How does a nanobody hold on to a surface that mixes long, charged side chains with small nonpolar patches? Charged groups give up their water reluctantly, and nonpolar ones need a partner of matching shape. The target here, a phage protein, presents both at a site made of helices and loops.

The target sequence: MKKLLKGYPFMRVPLFESGDIVFCHSWQQWKVLHARLDIYSGEEGSNGMSRTVSSKSGVLHIIGVFNDKNSTLAHECAHVAFDICHRVGVDVSTGEANETFCYLISRLVEFCEKYRQAQTGEYAAMK

The starting nanobody: QVQLQESGGGLVQPGGSLRLSCAASGFTFSDYIMYWVRQAPGEGREWVSVISAKRGLAYYADSVKGRFTIARDNVKNTLYLLMDSLKSDDTAVYYCAASNVFDDLEDEGSHWGQGTQVTVSS

Residues are numbered sequentially along each chain, without an antibody numbering scheme. All structures and all gains or losses in binding are computed predictions, unconfirmed by measurement. Each step makes one or more swaps in the incumbent, the best design so far, and is ranked against it.

What does R55D/Y59E do to the binder's CDR2 loop? R55 rests against target D38 and hydrogen bonds with it, while Y59 lies on target K31, A35 and S41 and hydrogen bonds to the backbone of I39 and S41. The variant ranks far lower, and no reliable bound arrangement emerges. Two acids probably cannot replace those contacts, though this step cannot divide the blame between them.

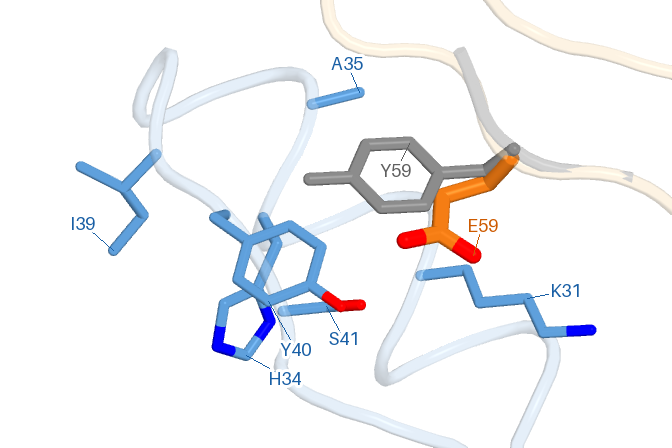
Y59E laid onto the earlier design's pose, with the old side chain gray, the new one orange and target residues, including K31, A35, I39 and S41, blue. Throughout, dashed lines are the polar contacts of just the one model drawn; the text goes by what most predictions agree on, which may be fewer bonds.

How does Y59L fare, with leucine replacing the tyrosine that touches target K31, A35, I39 and S41? It ranks far below the starting design, again without a dependable pose. Leucine is nonpolar but has neither a flat ring nor a hydroxyl, which suggests that this position needs tyrosine's combination of packing and hydrogen bonding.

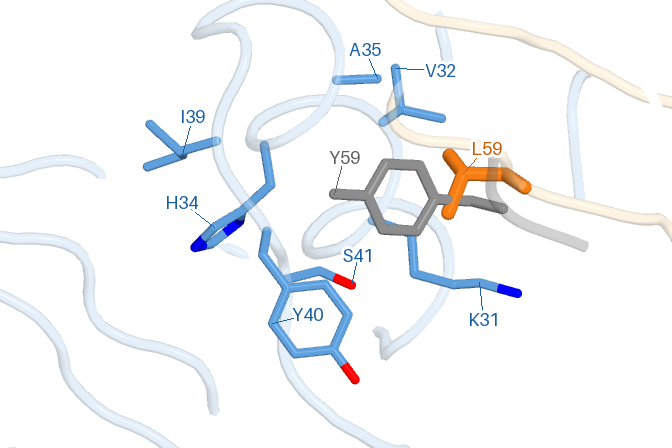
Y59L among target residues including K31, H34, A35, I39 and S41.

What about S110I in CDR3, where serine only grazes target M126 and K127? This design ranks higher and becomes the incumbent. Isoleucine settles against both residues, plausibly because its branched hydrocarbon suits methionine and the nonpolar stem of lysine. The gain comes even though a salt bridge between binder K65 and target E44 drops out of the model.

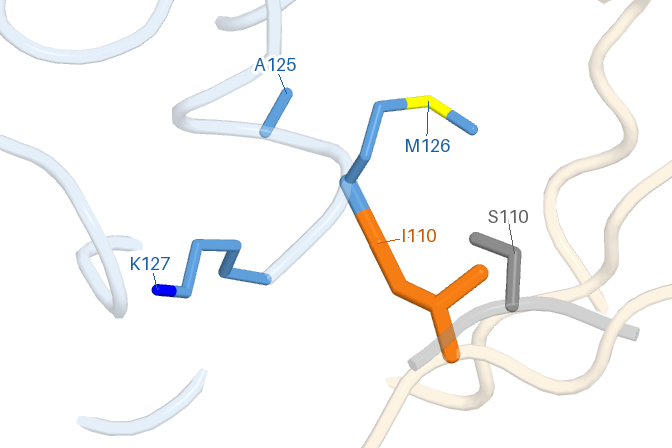
S110I beside target A125, M126 and K127.

What happens with I33V, which trims a carbon from the CDR1 residue resting on target R36? The swap ranks higher and is carried forward. Valine only brushes target A35 and R36, but binder Y35 gains a hydrogen bond to R36, and the backbone of binder K54 gains one to target D38. A smaller side chain may let its neighbors approach the target more comfortably.

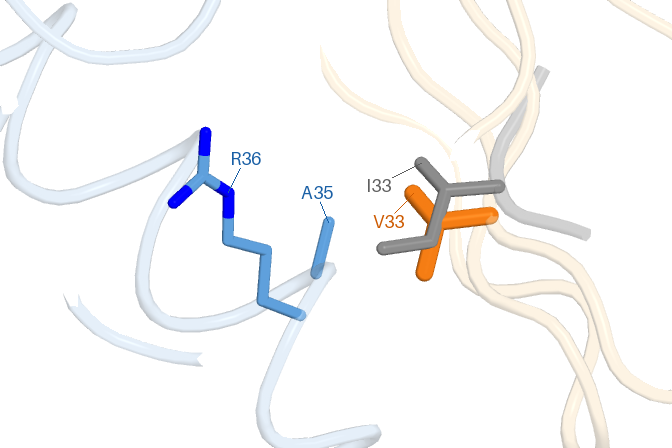
I33V next to target A35 and R36.

How does the design respond to N100Q, lengthening a CDR3 amide that lightly touches target K3? It ranks far lower. Glutamine finds no lasting contact, and binder R55 loses its hydrogen bond to the backbone of target D38. These small changes hardly explain so large a fall; perhaps asparagine helps shape the loop.

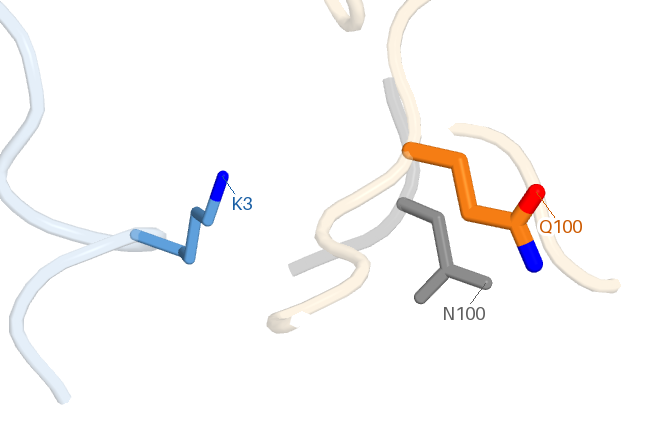
N100Q near target K3.

What comes of S99E/E106P, at two CDR3 positions with no stable target contact in the incumbent? The pair ranks higher, and both swaps are kept. E99 forms a salt bridge with target R36, while P106 skims target K3. Elsewhere, binder Y35 meets target V32 and binder D103 hydrogen bonds to the backbone of target K2, though the bond from binder K54 disappears. Charge pairing and a loop stiffened by proline could each contribute, and this step does not separate them.

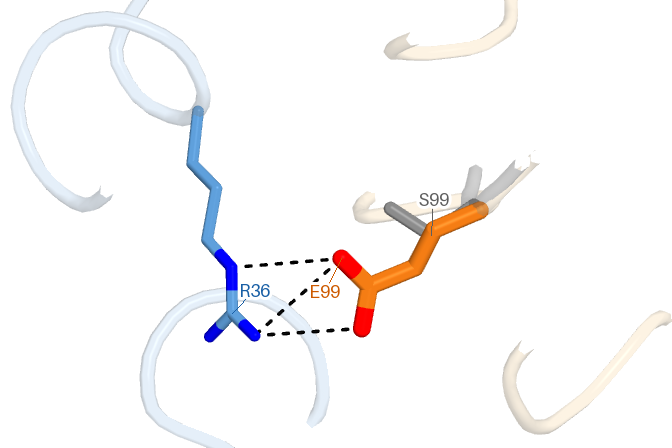
S99E with target R36.

Where does V50L/E108L land? In CDR2, V50 sits against target V32 and A35, and in CDR3, E108 leans on target K3. The variant ranks far below the incumbent. L50 keeps the same partners, but L108 has no regular contact, and binder Y35 and W47 both lose their packing on target V32, with Y35 also leaving M126. The longer residue at 50 may wedge its neighbors away, although either swap could be responsible.

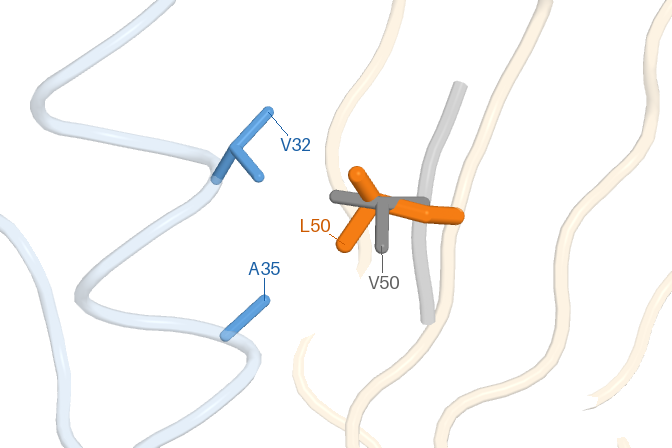
V50L facing target V32 and A35.

What is the effect of S52F in CDR2, where serine nestles against target A35 and D38 and hydrogen bonds to the latter? The result ranks far lower, and the binder cannot be placed with confidence. Phenylalanine removes the hydroxyl and brings a large ring into what is probably a tight space.

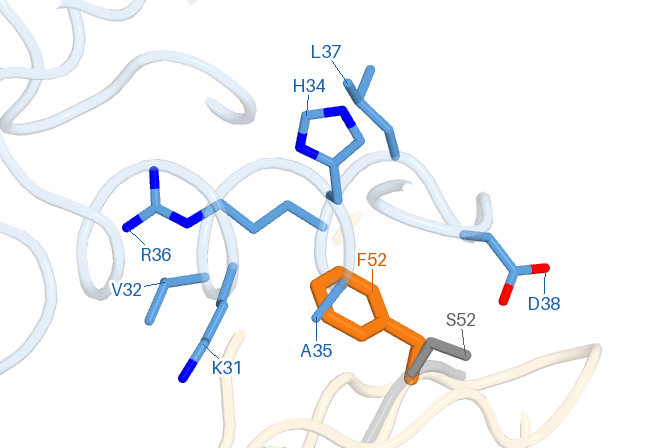
S52F laid onto the earlier design's pose, with target residues including H34, A35, R36 and D38.

Does A53G matter, next door in CDR2, where alanine makes only glancing contact with target D38? The ranking is essentially unchanged, so the incumbent stays. Glycine touches D38 just as faintly, suggesting that the methyl group contributes little.

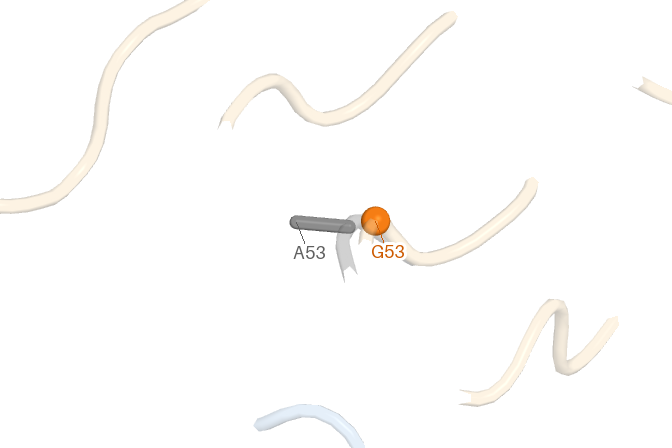
A53G, with no target residue close enough to be drawn.

What does V50L/S52D do, replacing the valine against target V32 and A35 along with the serine that touches A35 and bonds to D38? It ranks far lower and yields no trustworthy pose. Aspartate would put a negative charge beside D38, making repulsion a reasonable guess. Both variants carrying V50L have fared badly too, but neither tests that swap alone.

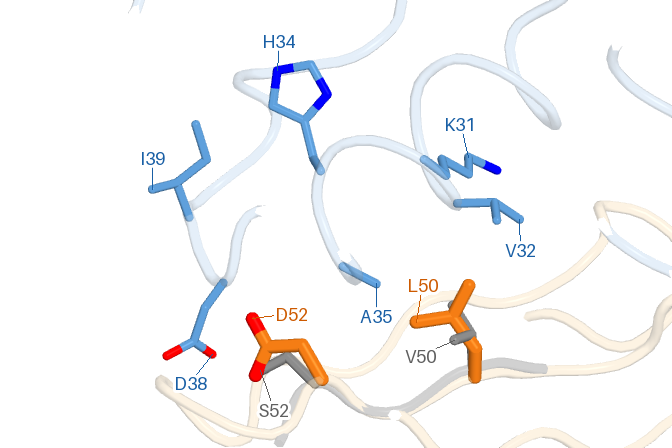
V50L/S52D laid onto the earlier design's pose, near target residues including V32, A35 and D38.

And G109W, which puts tryptophan at a CDR3 glycine that just reaches target K6? It ranks about level with the incumbent and is not kept. The ring lies against target K3, K6 and A125, and binder V33, K54 and E99 pick up contacts, while binder R55 loses its bond to the backbone of target D38. The extra contacts bring no predicted benefit, possibly because fitting a bulky residue into the loop has its own cost.

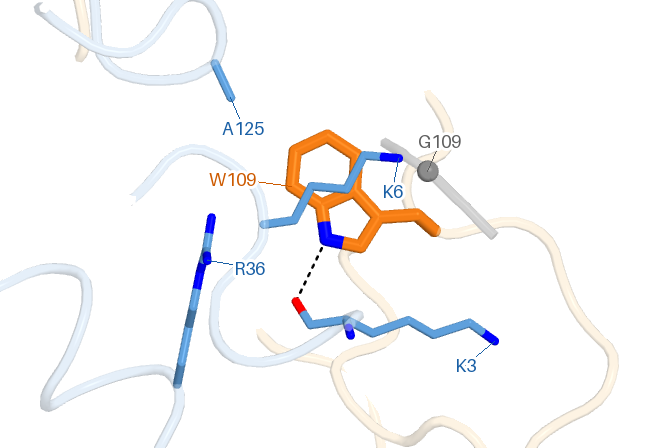
G109W with target K3, K6, R36 and A125.

How does V33E rank, with an acid replacing the CDR1 valine that brushes target A35 and R36? Far lower than the incumbent. Yet glutamate packs against R36, forms a salt bridge with it and hydrogen bonds to its backbone, while CDR3 reshuffles its contacts with target K2, K3 and K6. Binder E99 already pairs with R36, so a second acid may bring crowding, repulsion and a cost for shedding water that outweigh the new bonds.

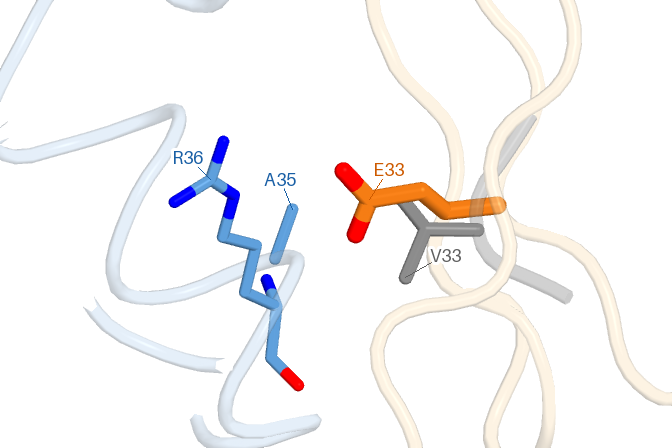
V33E beside target A35 and R36.

What follows from E99V, at the CDR3 glutamate that pairs with target R36? The design ranks lower. Valine makes no persistent contact, and binder D103 loses its hydrogen bonds to the backbone of target K2 and K3 as the loop's contacts shift. Because only position 99 changes, this step supports the idea that its salt bridge is useful.

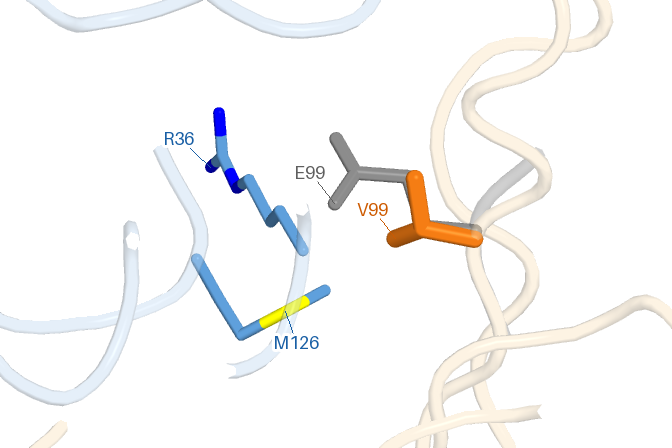
E99V with target R36 and M126.

Does the length of an acid count in E108D, where CDR3 leans on target K3? The two designs rank about equally, and the incumbent remains. Aspartate gives up that packing and only grazes target K6, so the contact between E108 and K3 seems dispensable, at least while the charge is retained.

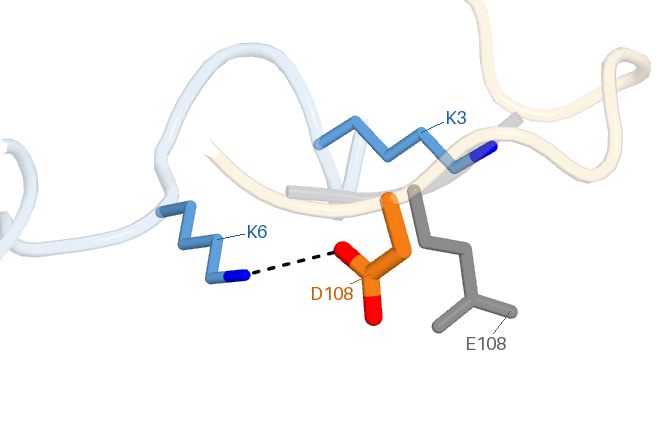
E108D near target K3 and K6.

What happens with R55G, removing the CDR2 arginine that packs against target D38 and hydrogen bonds with it? This swap ranks far lower. Glycine holds no stable contact, although binder L57 now reaches target D38 and Y40. The loss of arginine's packing and bonds, perhaps with a looser loop, is the likely cause, and it fits the earlier fall of the pair containing R55D.

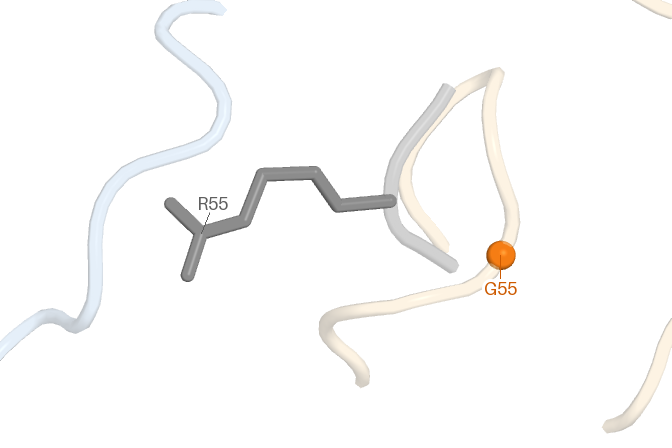
R55G with the old binder laid onto the new pose and no target residue close enough to be drawn.

How about L57W, enlarging the CDR2 leucine that rests on target I39? It roughly ties with the incumbent and is not adopted. Tryptophan covers both I39 and Y40, and binder K54 gains a backbone hydrogen bond to target D38 as binder R55 loses its bond to that residue's backbone. There appears to be room for a ring, with gains and losses roughly cancelling.

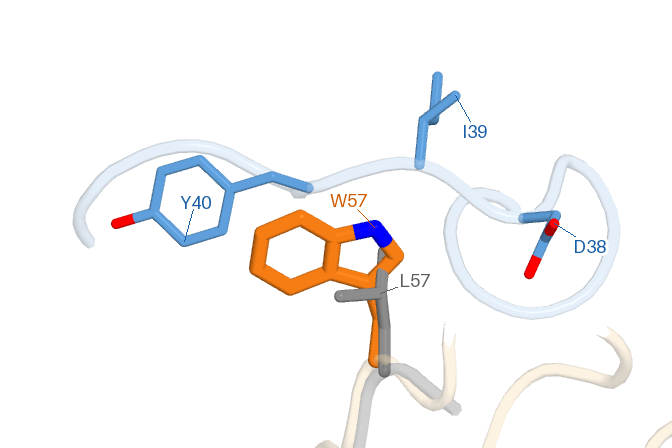
L57W beside target D38, I39 and Y40.

The best design of the series carries I33V/S99E/E106P/S110I. It ranks far higher than the start, and its interface is predicted with confidence.

Its sequence: QVQLQESGGGLVQPGGSLRLSCAASGFTFSDYVMYWVRQAPGEGREWVSVISAKRGLAYYADSVKGRFTIARDNVKNTLYLLMDSLKSDDTAVYYCAAENVFDDLPDEGIHWGQGTQVTVSS

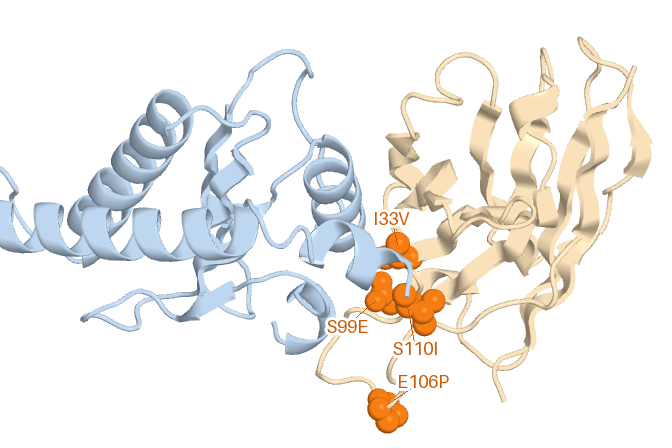
The whole final complex, with the target pale blue, the binder pale orange and the side chains of I33V/S99E/E106P/S110I as orange spheres.

So what does this target want from a binder? The predictions favor a closely fitted CDR2 along the target stretch from K31 to S41: tyrosine at binder position 59 for packing and hydrogen bonds, a small hydrogen bond donor at 52, and arginine at 55 against target D38. Binder Y35, W47 and V50 cover target V32, while binder D62 and K65 pair with target K31 and E44 in the final model.

Around target R36, the predictions favor an acid at binder position 99 and a small nonpolar residue at 33. Farther along CDR3 they prefer asparagine at 100 and a nonpolar side chain at 110 against target M126 and K127. The loop between them hydrogen bonds to target M1, K2 and K3, and includes P106, whose separate contribution is untested.

The changes to avoid, by these predictions, are bulk at 52, a second acid at 33, a longer amide at 100 and the loss of R55, Y59 or E99. Acids in CDR2 and leucine at 50 or 108 are also suspect, though they appear only in paired swaps. Large rings at 57 and 109 are tolerated, but their added contacts do not improve predicted binding.